The target is a helix-turn-helix transcriptional regulator from Alphaproteobacteria.

Target sequence: MTTTPDTETTADLLRALGHATRLELVRALREGERSVGDIEAATGVSQPGLSQQLAVLRKADLVTTRREAKQVFYRLNTERFAALAKLCGELAAPGGEPPSPPGDLPGGSSAAVFARVG

Starting minibinder sequence: PKNYESDANYKVVEDGRVIDTVRIQFKIDKGRPVLILRVEEDSFTFYYRPETDTYVYVKNGKVFMIDTVLENGDVIGIDDLGNIFIKTKQ

Structure prediction before any mutation:
């Protein structure tokens, strides 16, 4: 069950995402867990700025880390992103029943048919 | 170039907010000035380059340069996407 974070927490998450570099990093992690070196190779974001930007994401709880031997691996905190998606869905359908989460556009480009139930 | 040693923590500020704290060390390594930047569990060594009066980090054929740290603790860094970040001494 995903709970809606309070307003201050949500603002912090949005603030962390509201940076072009950090958005690129988040997108690179959609395909799964990556080491810092793999993130660098995938995004072109180089050290030392890469580690600094990842730290901002981690402190905002948008990514989590796992250490394996000499490497640190990063992955998305999917619960945090699910909470943001729920909020955005509610805002996209004001005064009506919330729409389904937009995560059901897998490889398909079909326009979401907005079905309003009064 | 500065021939001194220091070891201090600096606040990184973005949009008026402290977003991180990083450790910067200035050292003399075998007569060569170096700057060591520590972020999270990573460490990056910048070697002084007299030609440009800068500290440089080279990886995978890319060169990343930092202007110097002022004695009052201000550090001017450059990320590899062209953004300048400013840290003030804590």
């Amino acid at each position: 069950m995903t709970t809606t974070p309070d307003t201050e927490t949500t603002a912090d998450l949005l603030r962390a995402l509201g940076h072009a570099t950090r958005l690129e990093l988040v997108r690179a992690l959609r395909e799964g867990e990556r080491s810092v070196g793999d993130i660098e190779a995938a995004t072109g974001v180089s050290q030392p700025g890469l580690s600094q930007q990842l730290a901002v994401l981690r402190k905002a709880d948008l990514v989590t880390t796992r250490r394996e031997a000499k490497q640190v691996f990063y992955r998305l905190n999917t619960e945090r992103f699910a909470a943001l998606a729920k909020l955005c869905g509610e805002l996209a359908a004001p005064g009506g029943e919330p729409p389904s989460p937009p995560g059901d556009l897998p490889g398909g480009s079909s326009a979401a048919v907005f079905a309003r139930v009064g | 170039p500065k021939n001194y040693e220091s070891d201090a923590n600096y606040k990184v500020v973005e949009d008026g907010r402290v977003i991180d704290t990083v450790r910067i060390q200035f050292k003399i390594d075998k007569g060569r000035p170096v700057l060591i930047l520590r972020v999270e569990e990573d460490s990056f060594t910048f070697y002084y380059r007299p030609e440009t009066d800068t500290y440089v980090y080279v990886k995978n054929g890319k060169v990343f340069m930092i202007d110097t740290v002022l004695e009052n603790g201000d550090v001017i860094g450059i990320d590899d996407l062209g953004n300048i970040f400013i840290k003030t001494k804590q």

All structures and binding effects described here are computed, and none has been measured.

The first candidate changes binder phenylalanine 44 to tyrosine and phenylalanine 64 to threonine. The predicted effect is that binding gets weaker. Both substitutions make strand positions more polar, but neither this candidate nor the starting design can be placed reliably on the target, so contacts offer no explanation. The starting design remains the current lead.

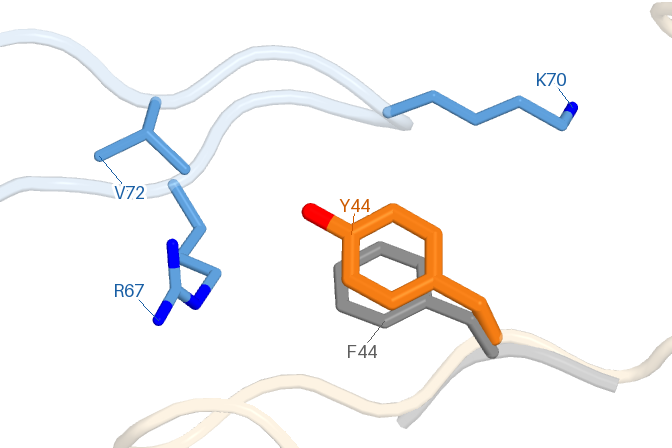
Phenylalanine 44 (gray) to tyrosine (orange), with the old binder laid onto the new pose and target Arg67, Lys70 and Val72 in blue. These views use one predicted model apiece and draw its polar contacts as dashes; the text counts only contacts that most of the models share.

The next candidate changes isoleucine 19 to glutamine on a strand and glutamate 41 to isoleucine in a loop. According to the prediction, the pair makes the binder worse at holding the target. The binding geometry is still too uncertain to interpret, and neither substitution is kept.

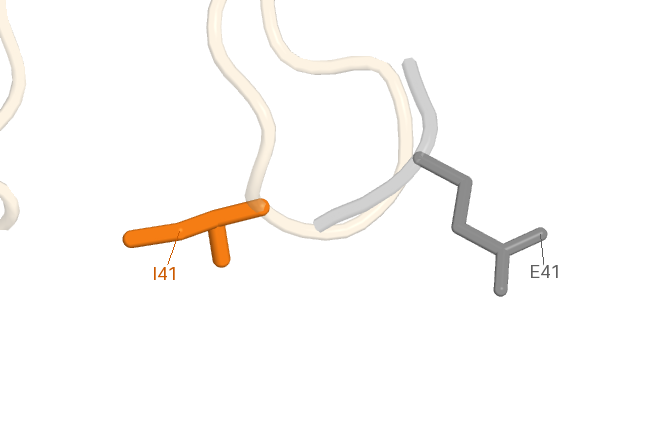
Glutamate 41 to isoleucine, with the old binder laid onto the new pose and no target residue near enough to draw.

The variant with asparagine 60 changed to aspartate and phenylalanine 64 to lysine is expected to gain affinity. The binder now takes a definite position on the target, although neither its loop residue Asp60 nor its strand residue Lys64 makes a consistent contact. Direct contacts therefore do not explain the gain, and neither substitution can be credited alone. This candidate becomes the current lead.

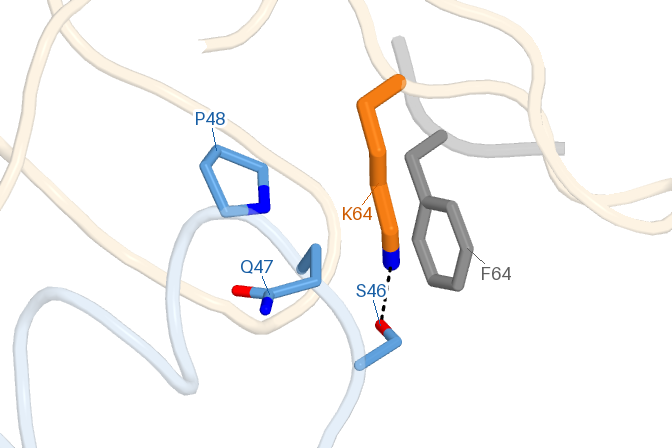
Phenylalanine 64 to lysine, with target Ser46, Gln47 and Pro48.

Changing valine 12 to alanine and glutamate 14 to isoleucine, both on the first strand, is predicted to make binding much weaker. In the current lead, Val12 grazes target Gln52 and Glu14 forms a salt bridge with target Arg22. The variant no longer docks in a dependable way. Isoleucine cannot pair with a positive charge, which may account for part of the loss. Both substitutions are dropped.

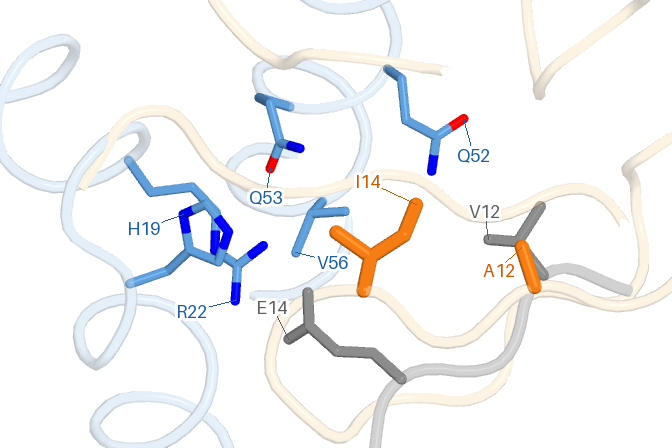
Glutamate 14 to isoleucine and valine 12 to alanine, laid onto the earlier pose, with target His19, Arg22, Gln52, Gln53 and Val56.

According to the prediction, changing lysine 87 to tyrosine makes the binder far better at holding the target. Lys87, on the last strand, has no lasting contact, whereas Tyr87 both lies against target Gln52 and hydrogen-bonds to it. Tyrosine plausibly suits glutamine because it offers a flat ring together with a hydroxyl for the amide. The binder also shifts, so that its Lys64 meets target Ser46, its Asn83 hydrogen-bonds to target Thr21, and its Phe85 rests on target Gln53. One substitution can thus alter contacts well beyond its own. This candidate becomes the current lead.

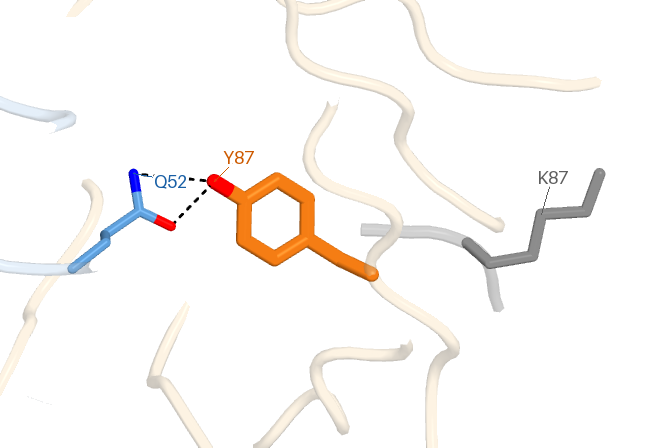
Lysine 87 to tyrosine, with target Gln52.

The glutamate 41 to aspartate variant is expected to keep about the affinity of the current lead. Either acid forms a salt bridge with target Arg67, suggesting that the loop can accommodate a side chain one carbon shorter. The binder keeps Glu41.

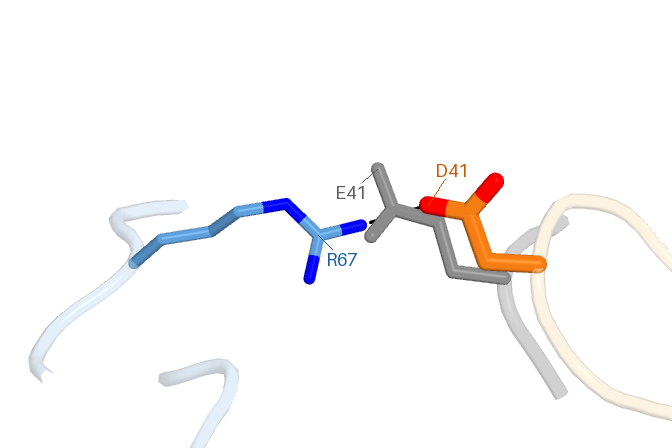
Glutamate 41 to aspartate, with target Arg67.

The computed effect of changing aspartate 80 to histidine and threonine 88 to lysine is that binding gets neither stronger nor weaker. In its loop, His80 sits against target Ser46, which Asp80 only brushes. Position 88, on the last strand, has no regular partner in either form. Closer contact does not always bring a benefit, and the current lead stands.

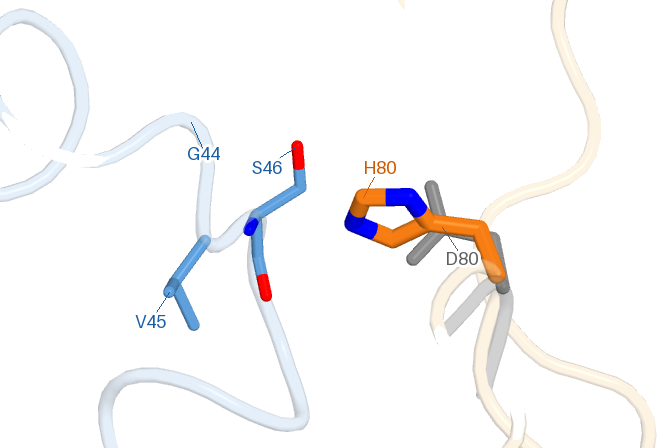
Aspartate 80 to histidine, with target Gly44, Val45 and Ser46.

In the model, changing methionine 65 to aspartate makes the binder far worse at holding the target. Both side chains reach from a strand to target Pro48, but methionine gives the proline ring a nonpolar neighbor, while aspartate brings a charge that the ring cannot satisfy. The cost of shielding that charge from water is a likely cause. Binder Tyr87 also loses its packing against target Gln52, and a new salt bridge from binder Lys59 to target Glu40 does not compensate. Met65 stays.

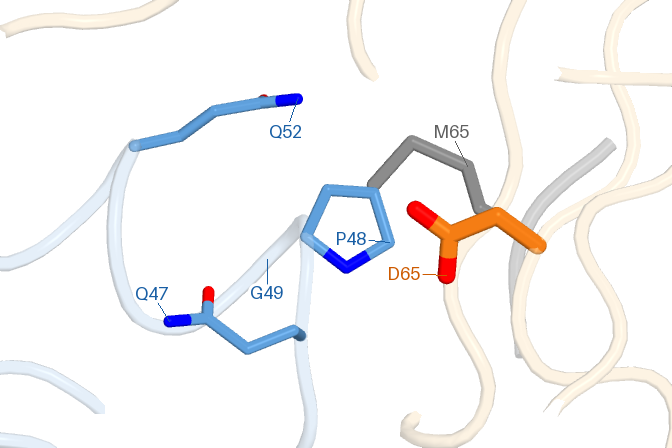
Methionine 65 to aspartate, with target Gln47, Pro48, Gly49 and Gln52.

The candidate that changes arginine 17 to proline and phenylalanine 46 to tyrosine is predicted to suffer a large loss of affinity. Pro17 still touches target Arg15 and removes the like charge that Arg17 holds beside it, while Tyr46 meets target Pro48 as Phe46 does. Binder Glu14 even gains hydrogen bonds to target His19 and Gln53, so the contacts do not explain the result. Both positions lie on strands, where proline may disrupt backbone hydrogen bonding and an added hydroxyl may lack a partner. Neither substitution is kept.

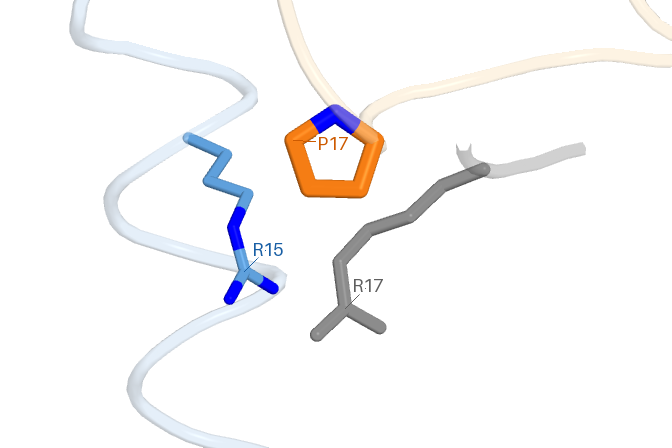
Arginine 17 to proline, with target Arg15.

The expected effect of changing glutamate 14 to glutamine and lysine 64 to arginine is that binding gets weaker. The salt bridge from position 14 to target Arg22 becomes a hydrogen bond, and Arg64 stays against target Ser46 without the hydrogen bond that Lys64 makes. Either loss could matter, despite new contacts from binder Asp42 to target Ser51 and binder Asp80 to target Ser46. The current lead is unchanged.

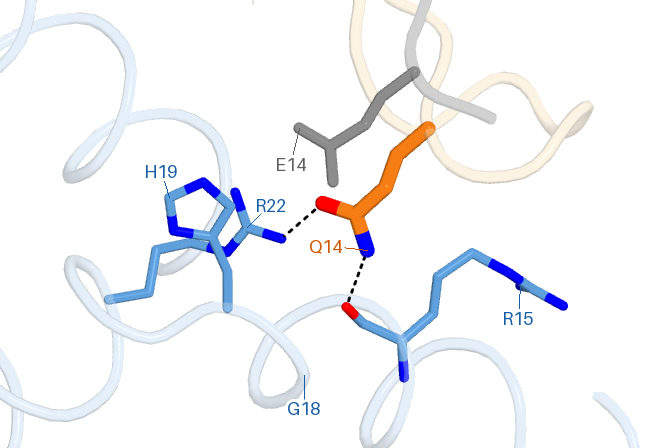
Glutamate 14 to glutamine, with target Arg15, Gly18, His19 and Arg22.

According to the prediction, changing arginine 17 to tyrosine and glutamate 41 to glutamine makes the binder no better or worse at holding the target. Tyr17 lies against target Arg15 without charge repulsion, but Gln41 trades the salt bridge with target Arg67 for a glancing contact. Binder Thr21 gains a backbone hydrogen bond to target Lys59, while binder Leu37 and Tyr87 lose their packing against target Pro48 and Gln52, respectively. These gains and losses may cancel, and the candidate is set aside.

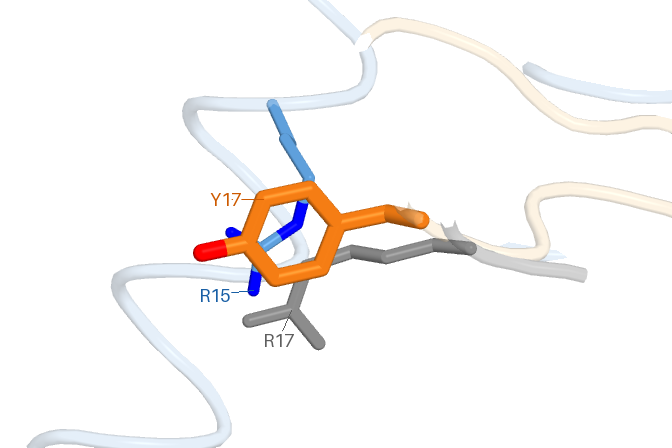
Arginine 17 to tyrosine, with target Arg15.

The arginine 17 to tryptophan variant is predicted to roughly match the affinity of the current lead. Trp17 keeps the contact with target Arg15 while removing the like charge, and binder Asp42 comes to rest on target Ser51. Because this substitution is made alone, it suggests that the neighboring positive charges cost little. Arg17 is retained.

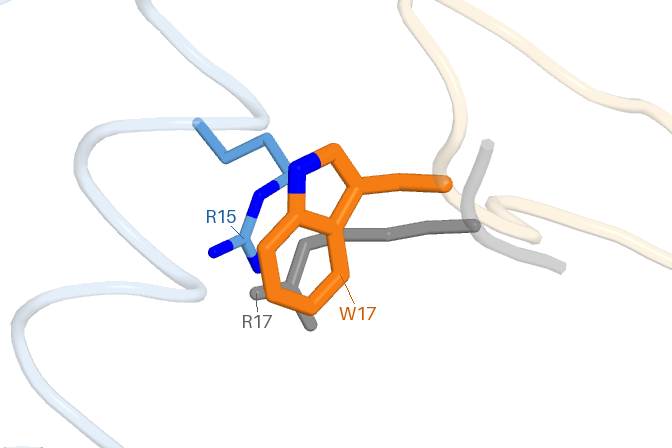
Arginine 17 to tryptophan, with target Arg15.

The modelled effect of changing leucine 37 to methionine and tyrosine 57 to methionine is that binding gets much weaker. Leu37 presses against target Pro48, whereas Met37 only skims target Gln52. Met57 keeps the contacts of Tyr57 with target Gln47 and Pro48. Two flexible side chains on these strands may cradle the proline less well than a branched chain and a ring, though their separate effects are unknown. Both are discarded.

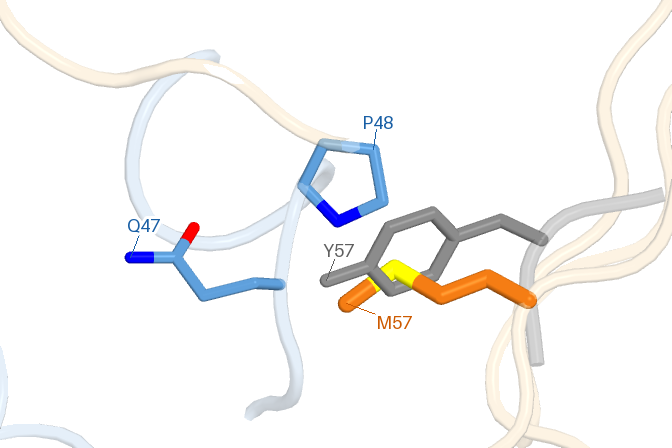
Tyrosine 57 to methionine, with target Gln47 and Pro48.

By the prediction, changing phenylalanine 44 to threonine makes the binder worse at holding the target. From its strand, Phe44 spans target Gln47, Pro48 and Ser51, but the smaller Thr44 reaches only Pro48, and binder Tyr57 loses its own contact with that proline. The reduced coverage probably outweighs a new salt bridge from binder Lys59 to target Glu40 and new packing of binder Phe85 against target Gly49. Phe44 stays.

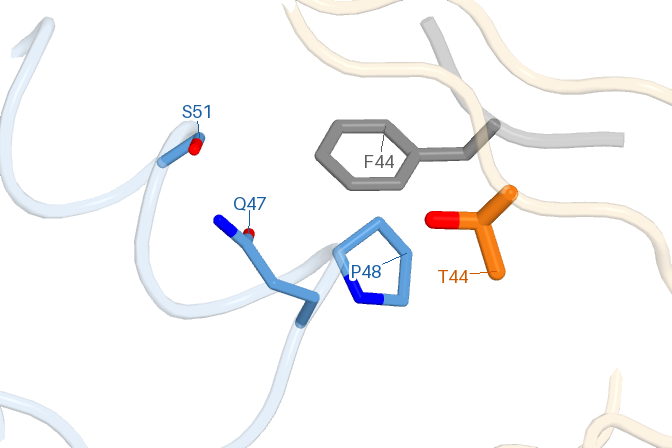
Phenylalanine 44 to threonine, with target Gln47, Pro48 and Ser51.

The tyrosine 57 to phenylalanine variant is expected to retain about the same affinity. Both rings lie against target Gln47 and Pro48, so the hydroxyl appears dispensable. The salt bridge from binder Lys59 to target Glu40 appears again without a net benefit, and the current lead keeps Tyr57.

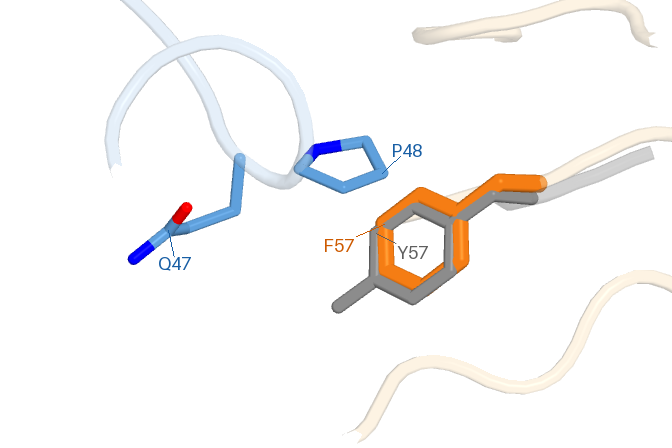
Tyrosine 57 to phenylalanine, with target Gln47 and Pro48.

The predicted effect of changing isoleucine 19 to valine and asparagine 83 to aspartate is that binding gets stronger. Both strand positions keep their partners: Val19 touches target Val56, and Asp83 hydrogen-bonds to target Thr21. Elsewhere, binder Glu40, Glu41 and Asp42 gain packing against target Arg58, Val72 and Ser51, respectively, while binder Leu37 leaves target Pro48. A charged hydrogen-bond acceptor may help, or the smaller valine may let the binder settle closer, but the two cannot be separated. Both substitutions enter the current lead.

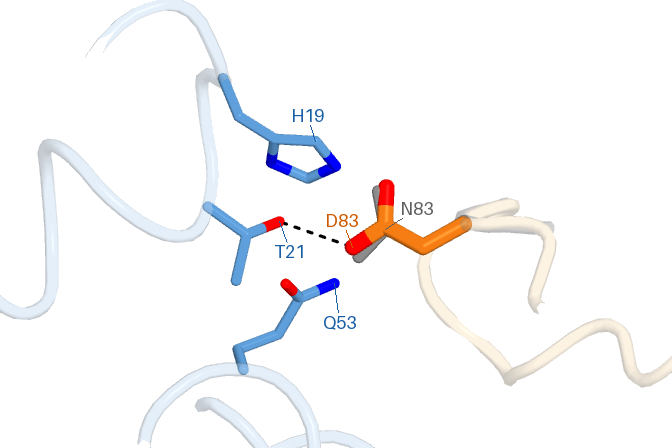
Asparagine 83 to aspartate, with target His19, Thr21 and Gln53.

According to the prediction, changing arginine 17 to lysine and aspartate 79 to glutamine makes the binder worse at holding the target. Lys17 keeps both the contact and the like charge at target Arg15. Strand residue Asp79 scarcely reaches target Gly49, whereas Gln79 hydrogen-bonds to the backbone of target Ser46, Gln47 and Gly49. Binder Asp83 adds a hydrogen bond to target Gln53, and binder Glu41 loses contact with target Val72. These mostly favorable-looking changes do not explain the outcome, and the candidate is dropped.

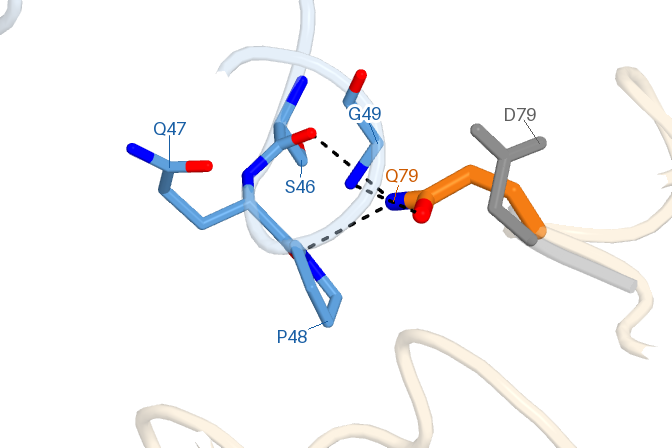
Aspartate 79 to glutamine, with target Ser46, Gln47, Pro48 and Gly49.

The best design overall changes isoleucine 19 to valine, asparagine 60 to aspartate, phenylalanine 64 to lysine, asparagine 83 to aspartate and lysine 87 to tyrosine. It is predicted to bind far better than the starting design, and its interface is modelled with confidence.

Final sequence: PKNYESDANYKVVEDGRVVDTVRIQFKIDKGRPVLILRVEEDSFTFYYRPETDTYVYVKDGKVKMIDTVLENGDVIGIDDLGDIFIYTKQ

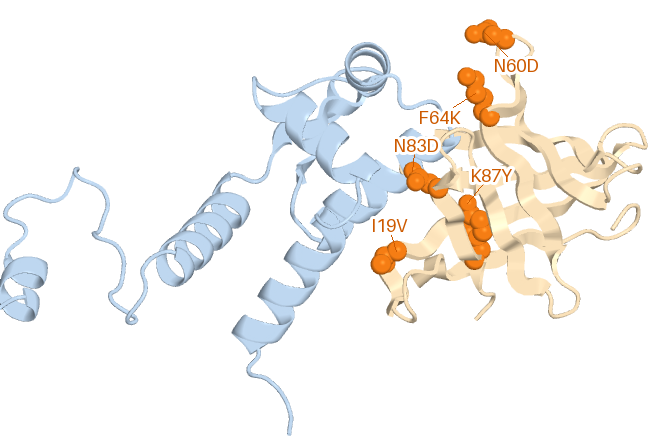
The whole final complex, with the target pale blue, the binder pale orange and the side chains that differ from the start as orange spheres.

Against this target, the predictions favor a largely nonpolar surface around target Pro48, supplied by binder Phe44, Phe46, Tyr57 and Met65, with phenylalanine serving about equally well at 57. They also favor tyrosine at binder position 87, facing target Gln52, which is the only gain traced to a single substitution. Binder Leu37, Val39 and Phe85 lie against the same glutamine, and Val19 gives target Val56 a compact nonpolar partner.

Around this center, the favored design meets the target's positive charges with acids: binder Glu14, Asp20, Glu40 and Glu41 pair with target Arg22, Lys59, Arg58 and Arg67, respectively. Both candidates that remove Glu14 fare worse, though each carries a second substitution, whereas position 41 tolerates aspartate and, alongside Tyr17, glutamine. Binder Lys64 and Asp83 provide hydrogen bonds to target Ser46 and Thr21.

The predictions argue against an acid at binder position 65 or a small polar residue at 44. They also disfavor proline at 17 combined with tyrosine at 46, and methionine at both 37 and 57. Removing the like charge beside target Arg15 brings no evident gain, and extra polar contacts elsewhere do not make up for disturbing the surface around target Pro48.